User: How does this 66-residue minibinder sit on its target, a bacterial restriction endonuclease type IV Mrr domain-containing protein?

Target: MKKEREIITEDFVQSSLIKYLKLNGWSKSLQSAELWEQGVDIKVRNDKFSRYWLIEAKGDPSIKVKSPSGSQSSSFNSALGQIITRMHRNGVRGYKYGYKYGIAFPISFRTMVIRKIPFDVMDKLNLYLFFVNNVGNVEEIDWKKFKKIIKSKKII

Starting binder: GDSDDDDDRADRLFRRILRRFRRFLRSYQRARRNSDGDDEDRERLSREFLRFVQRFLRRVDRFRFR

This is the structural model for those sequences.
């Protein structure tokens, strides 16, 4: 019998990430809908740091896809494009809180994402990478950790 | 005041740049669907998308996001 690809769904990525973020002091807003919240996968806040964190998530390609790598690349581009459309200028007009951004994927995306993402994107956009494994553990990569990974040439 | 007018102008410029990016994203997604099954075409589109993202970053460099 052929070994099946491990499939980590978008819902599993989202739920794992929300649990991780909650343990680190970030909670989902349970209050009224905000204008910019429509369509973003994850929106959490941390009152201690006066920050919102807006995160787009993707799951693994379906088991039916013949070329998972091509589908993963497309999902990466889509997540990046989608999070960019959520951007706000910080510290301007009517916003109490600044913004952090993120894109999240199954661990199977890690090598491709780290290879493809320009450093300028992570730095300029205050963008974080999240990778989720099949038991729900989350790796969070900011621009500082990203520099260490690239400098050490530990792209897996 | 005058600072409110400057913020309004900056907001309008930023929103205009974002609208152009949204149009580009939709165009990329459409082209990506049309390249189904062609790995070389998909890699080309991916490179072009990332180049457009970098050009977008240069256009918004005057604004702060941290």
């Amino acid at each position: 019998m052929k070994k099946e690809r491990e499939i980590i769904t978008e819902d599993f990525v989202q739920s794992s990430l929300i649990k991780y973020l909650k343990l680190n002091g970030w909670s989902k807003s349970l209050q009224s809908a905000e204008l910019w919240e429509q369509g973003v996968d994850i929106k959490v806040r941390n009152d201690k740091f006066s920050r919102y964190w807006l995160i787009e998530a993707k799951g693994d390609p379906s088991i039916k896809v013949k070329s998972p790598s091509g589908s993963q690349s497309s999902s990466f581009n889509s997540a990046l494009g989608q999070i960019i459309t959520r951007m706000h200028r910080n510290g301007v007009r009517g916003y109490k809180y600044g913004y952090k951004y993120g894109i999240a994927f199954p661990i199977s995306f890690r090598t491709m994402v780290i290879r493809k993402i320009p450093f300028d994107v992570m730095d300029k956009l205050n963008l974080y990478l999240f990778f989720v494994n099949n038991v729900g553990n989350v790796e969070e990569i900011d621009w500082k950790k990203f520099k260490k990974i690239i400098k050490s040439k530990k792209i897996i | 005041g005058d600072s409110d007018d400057d913020d309004d102008r900056a907001d309008r410029l930023f929103r205009r740049i974002l609208r152009r990016f949204r149009r580009f994203l939709r165009s990329y997604q459409r082209a990506r669907r049309n390249s189904d099954g062609d790995d070389e075409d998909r890699e080309r589109l991916s490179r072009e998308f990332l180049r457009f993202v970098q050009r977008f970053l240069r256009r918004v460099d005057r604004f702060r996001f941290r």

Model: It lays two helices against the target. From the first, F14, L18, F21 and L25 cover the target's G81 to R89 stretch, and D11 pairs with target R89. From the second, F49, V53, F56 and L57 meet a patch including target N77, L80, I84 and V121, while E43 and D61 form salt bridges with target K116 and K124. A short tail reaches target N90 and D123.

All structures and effects here come from comparing computed predictions, not from measurements. Each trial is judged against the reference, the best design so far.

User: Quick sanity check on binder changes F21K and L50Y: gain, loss, or wash?

Model: A large predicted loss. F21 rests on target G81, I84 and T85, while L50 grazes target F76, N77, L80 and K116. The variant has no reliable placement. Burying lysine's charge could be costly, as could tyrosine's bulk.

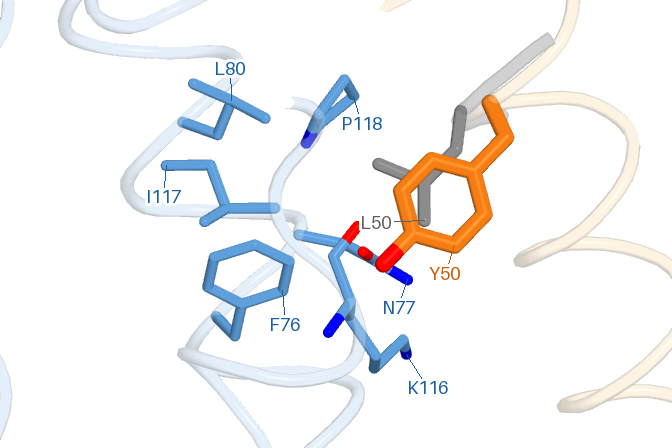
L50Y is shown with the old side chain gray, the new one orange, and target residues including F76, L80 and K116 blue. Only one of the repeated predictions is pictured each time, with dashes for its possible hydrogen bonds; the text goes by what most predictions agree on, which may be fewer bonds.

User: Would the D4W, F21M variant be preferred over the reference for engaging the target?

Model: No, the reference is predicted to bind far better. D4 has no lasting contact to lose, so suspicion falls on replacing F21's flat ring with flexible methionine. The variant's position is too uncertain to confirm that.

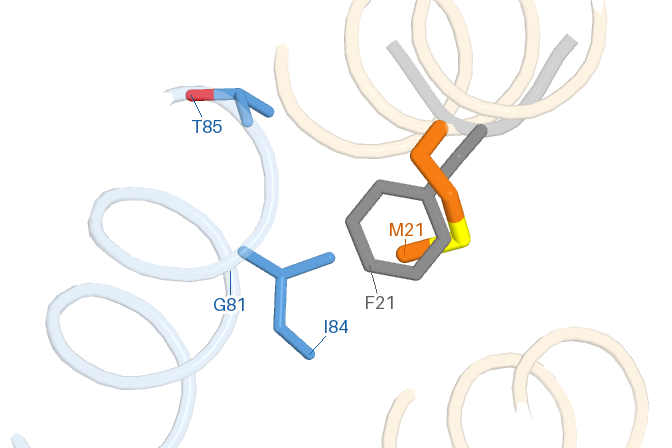
F21M appears beside target G81, I84 and T85.

User: Are D11T and F65Q expected to increase affinity for the target?

Model: No; essentially no change is expected, so neither is kept. T11 only brushes target R89, losing the salt bridge. Q65 gives up F65's packing on target M87, H88, R89 and K124 and its backbone hydrogen bond to N90. New contacts, such as binder F14 against target H88, may compensate.

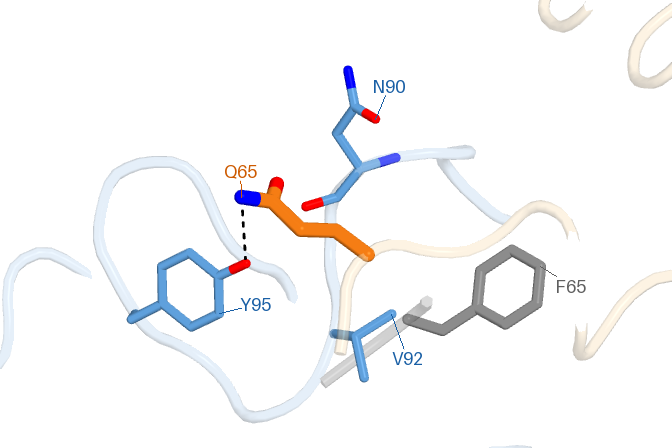
F65Q is shown near target N90, V92 and Y95, with the old binder laid onto the new pose.

User: Would D11W with R66M hurt how this binder sticks to the target?

Model: Yes, it's predicted to hurt. W11 lies against target H88 and R89 but cannot form a salt bridge. M66 makes a backbone hydrogen bond to target N90, replacing R66's hold on target D123, N126 and W143. Since D11 was replaceable in the previous trial, losing R66 may matter more, though neither change is isolated.

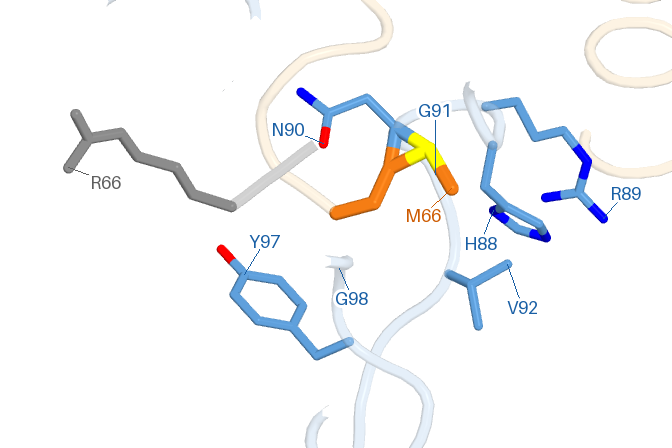
R66M is shown near target H88, R89 and N90, with the old binder laid onto the new pose.

User: Quick check on F21Y with L57I: gain, loss, or wash?

Model: A predicted loss. Y21 keeps target I84 and T85 and hydrogen-bonds to the G81 backbone, while I57 trades target L125 for M87. Binder L18 and R32 lose their packing on target I84 and S74, which may outweigh both that bond and a new salt bridge from binder R58 to target D120.

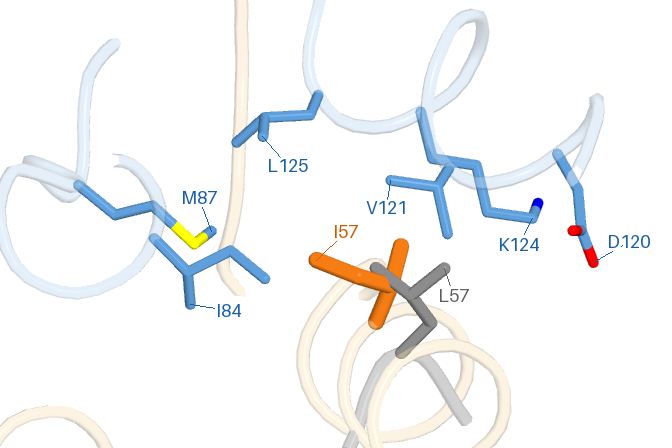
L57I sits among target M87, V121, K124 and L125.

User: Would F56K with F65D be preferred over the reference?

Model: No, the reference has much better predicted binding. Both rings touch target M87, and F56 also covers target I84. With charges in their place, no dependable complex emerges. Position 65 tolerated glutamine earlier, so lysine against this greasy patch is the likelier problem, although aspartate could contribute.

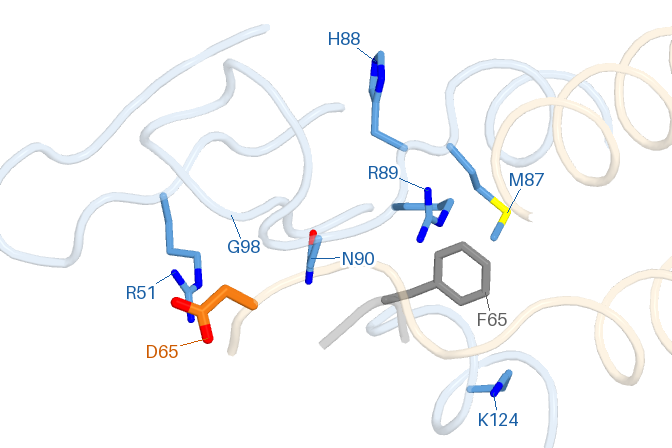
F65D is shown near target M87, R89 and K124, with the variant overlaid on the earlier pose.

User: Are F49I and L57R expected to raise affinity?

Model: No; a large decrease is expected. F49 leans on target N77, and L57 on target V121, K124 and L125. The new contacts are unresolved, but arginine would bring bulk and positive charge near target K124, and isoleucine lacks F49's broad face.

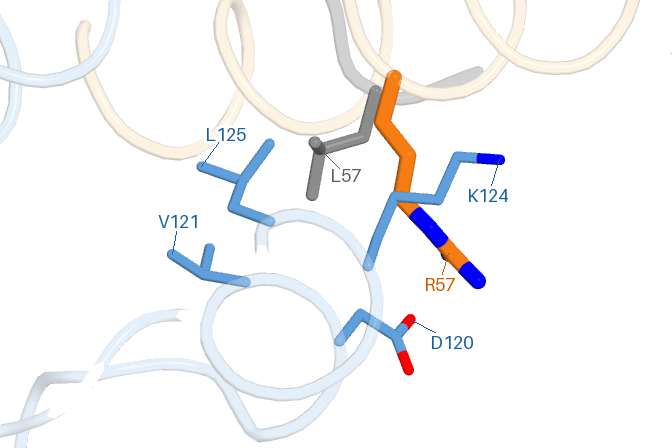
L57R is overlaid on the earlier pose beside target D120, V121, K124 and L125.

User: Would D11L with R22V hurt binding?

Model: Yes, it's predicted to hurt badly. L11 touches target V92 instead of pairing with R89. V22 still meets target T85 but loses arginine's hydrogen bond to its backbone. The salt bridge from binder E43 to target K116 also disappears. Greasy contacts seem a poor substitute for these polar links taken together.

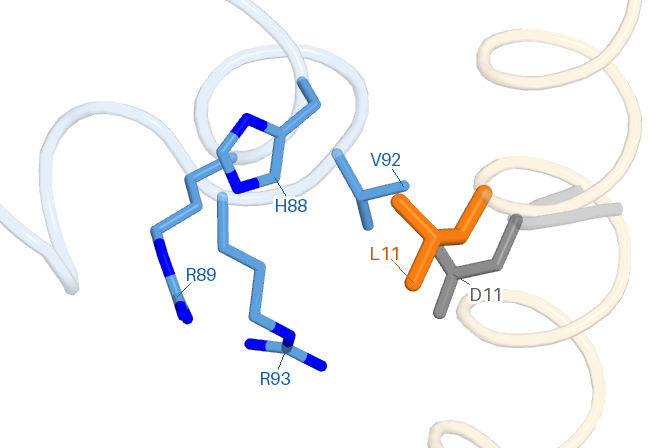
D11L appears with target H88, R89, V92 and R93.

User: Sanity check on F14E with L25D: gain, loss, or wash?

Model: A heavy loss is predicted. F14 lies against target M87 and R89, and L25 covers target G81. The variant finds no convincing fit, plausibly because carboxylates are costly to pull out of water and cannot replace nonpolar packing.

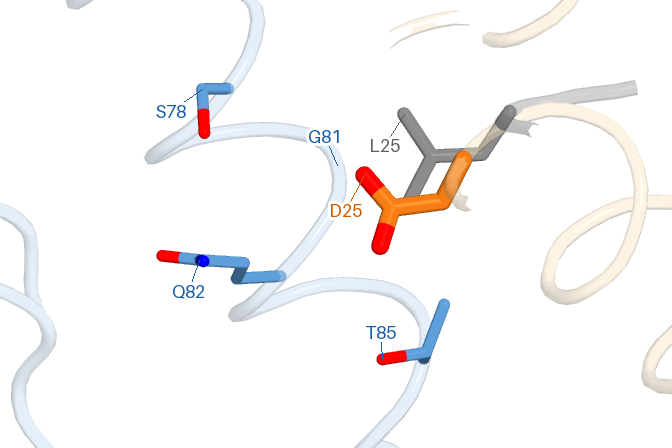
L25D faces target S78, G81, Q82 and T85.

User: Would the A10E, F49Q variant engage the target better than the reference?

Model: No, modelled binding strongly favors the reference. A10 only skims target R89, whereas F49 presses against target N77. Glutamine could in principle hydrogen-bond there, yet no clear binding arrangement results, suggesting that the ring's shape matters. The added glutamate may share the blame.

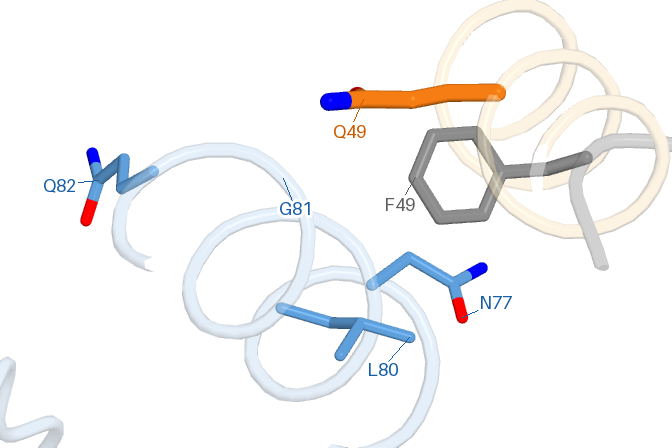
F49Q is drawn with target N77, L80, G81 and Q82.

User: Is F14E with E43Q expected to increase affinity?

Model: No; a steep decrease is expected. The changes remove the ring on target M87 and R89 and the charge that pairs with target K116, and the binder cannot be placed reliably. Both trials containing F14E fare very poorly, so nearby target R89 apparently does not make this a good site for an acid.

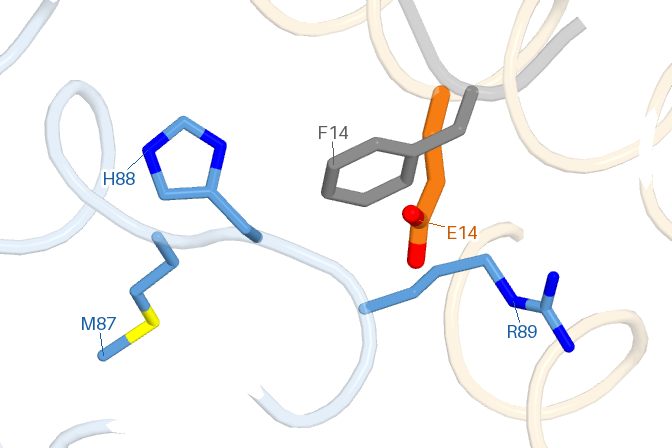
F14E appears beside target M87, H88 and R89.

User: Would E43K with F56V hurt how the binder sticks?

Model: Yes, it's predicted to hurt a great deal. K43 would put a like charge opposite target K116, where E43 forms a salt bridge. Valine may be too short to cover target I84 and M87 as F56 does. Both are inferences, since the variant's placement is uncertain.

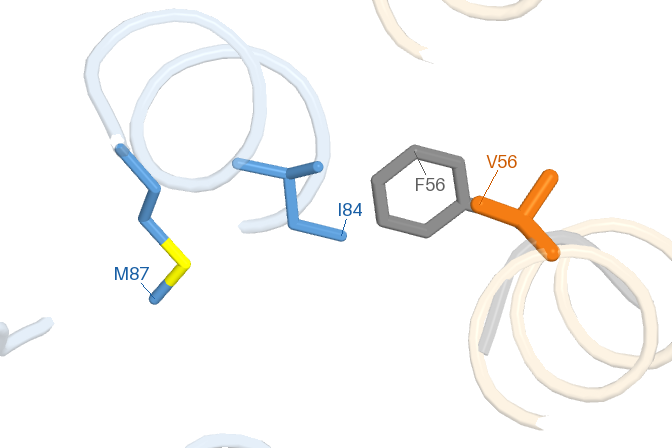
F56V is shown against target I84 and M87.

User: Y28S with F56L: gain, loss, or wash?

Model: A large computed loss. Y28 both lies against and hydrogen-bonds to target N77, which serine probably cannot reach. Leucine keeps position 56 greasy but lacks the ring that covers target I84 and M87. No trustworthy complex is available to separate these effects.

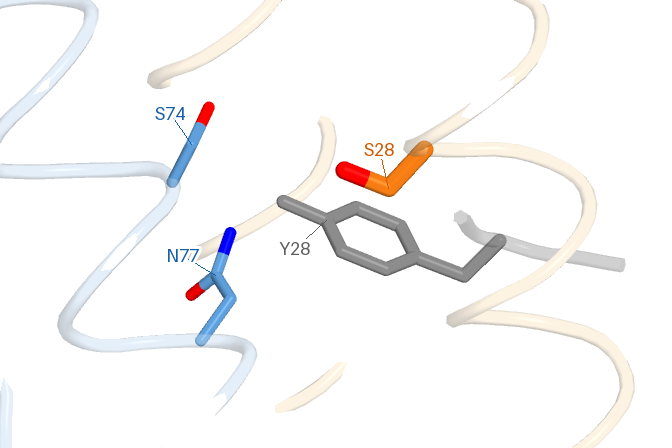
Y28S is drawn near target S74 and N77.

User: Would A10E with F21Y be preferred over the reference?

Model: No, the reference is predicted to bind better. E10, like alanine, hardly reaches target R89. Y21 again hydrogen-bonds to the target's G81 backbone, and binder L18 again loses target I84. Binder V53 and L57 also slip off target L80 and L125. Accommodating the hydroxyl may disturb the surrounding packing.

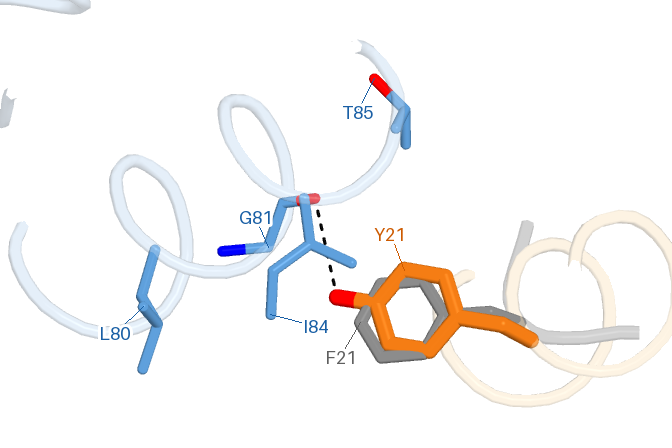
F21Y sits by target L80, G81, I84 and T85.

User: Are D8Y and F49T expected to improve affinity?

Model: No; a large drop is expected. D8 has no consistent target partner, while T49 removes the ring against target N77, and the variant docks in no dependable way. Isoleucine, glutamine and threonine at 49 all accompany large losses, pointing to a need for the ring, though each comes with another change.

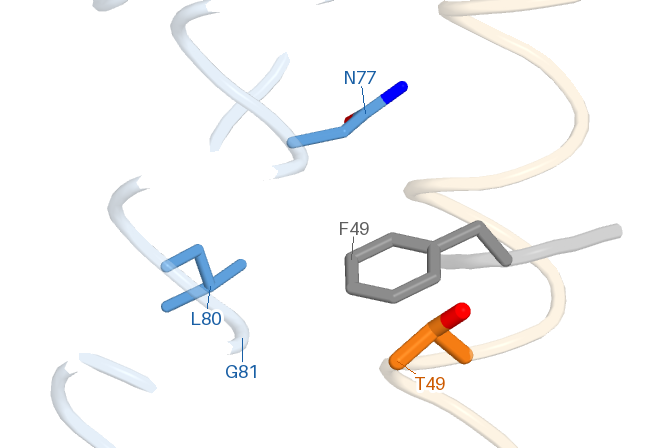
F49T is overlaid on the earlier pose near target N77, L80 and G81.

User: Would F21L with R42F hurt binding?

Model: Yes, it's predicted to hurt severely. R42 only grazes target S67, G70 and S71, while F21 is central. The new contacts cannot be read with confidence. Target G81 has no side chain, leaving a flat surface that a ring probably covers better than leucine or methionine.

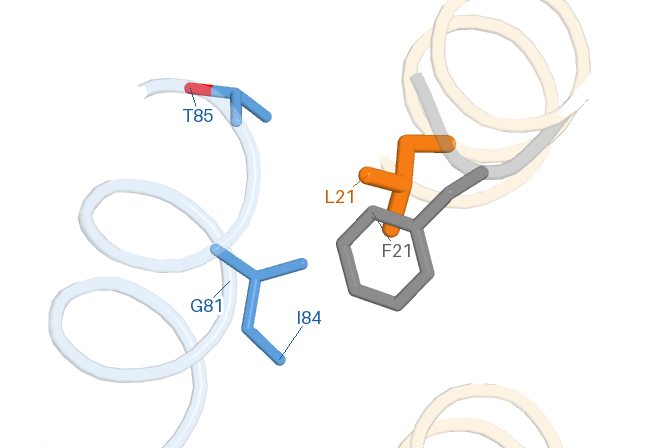
F21L is overlaid on the earlier pose beside target G81, I84 and T85.

User: Quick sanity check on D7W with L57A: gain, loss, or wash?

Model: A large predicted gain, and this variant replaces the starting design as the reference. W7 rests on target R89, whereas D7 touched V92. A57 keeps target V121 and L125 but releases K124. Binder V53 now reaches target V121, Q54 hydrogen-bonds to target D120, and F14 adds target H88, although F56 loses target M87. The small alanine may let the second helix settle better, but tryptophan could also contribute.

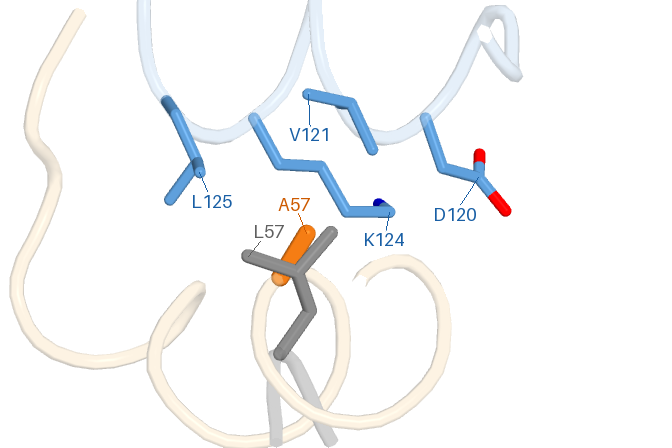
L57A lies among target D120, V121, K124 and L125.

User: Would adding W7R and L25F be preferred over that reference?

Model: Yes, it is predicted to bind better, and both changes are kept. R7 barely reaches target R89, giving up tryptophan's packing. Where L25 met only target G81, F25 spans S78, G81 and Q82. Broader coverage around the glycine plausibly explains the gain, though the changes are not tested separately.

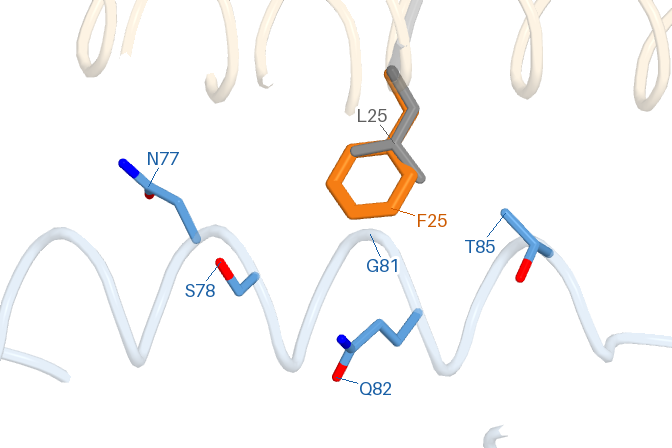
L25F is shown with target S78, G81 and Q82.

User: Which design is best overall?

Model: The one carrying D7R, L25F and L57A relative to the start. Its predicted binding is far better than the starting design's, and its interface is modelled with confidence.

Final binder: GDSDDDRDRADRLFRRILRRFRRFFRSYQRARRNSDGDDEDRERLSREFLRFVQRFARRVDRFRFR

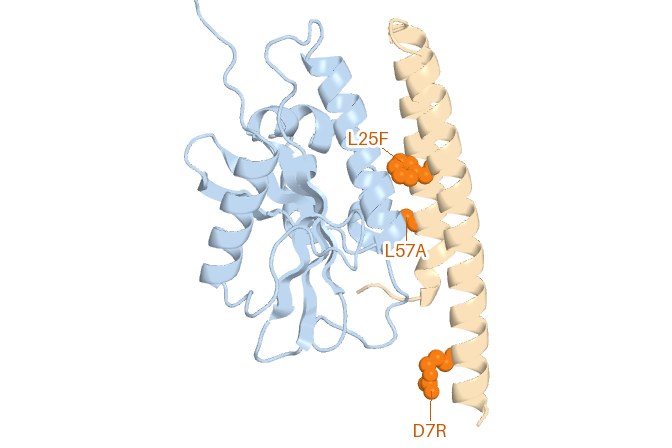
The whole final complex shows the target in pale blue and the binder in pale orange, with side chains that differ from the start as orange spheres.

User: What does this target want from a binder?

Model: The predictions favor aromatic rings along the target's N77 to R89 stretch: binder F21 and F25 over G81, Y28 and F49 against N77, F56 on I84, and F14 on M87, H88 and R89. Facing target V121 and L125, they favor small nonpolar side chains, binder V53 and A57.

Around that core, the favored design pairs binder E43 with target K116, R58 with target D120, D61 with target K124 and R66 with target D123, while R22 hydrogen-bonds to the target's T85 backbone. Binder positions 7, 11 and 65 appear more negotiable, depending on the replacement.

The predictions disfavor charges in the core, smaller replacements for its rings, a hydroxyl at binder position 21, and swapping polar anchors for greasy residues. Because every trial pairs its changes, each single-position preference remains an inference.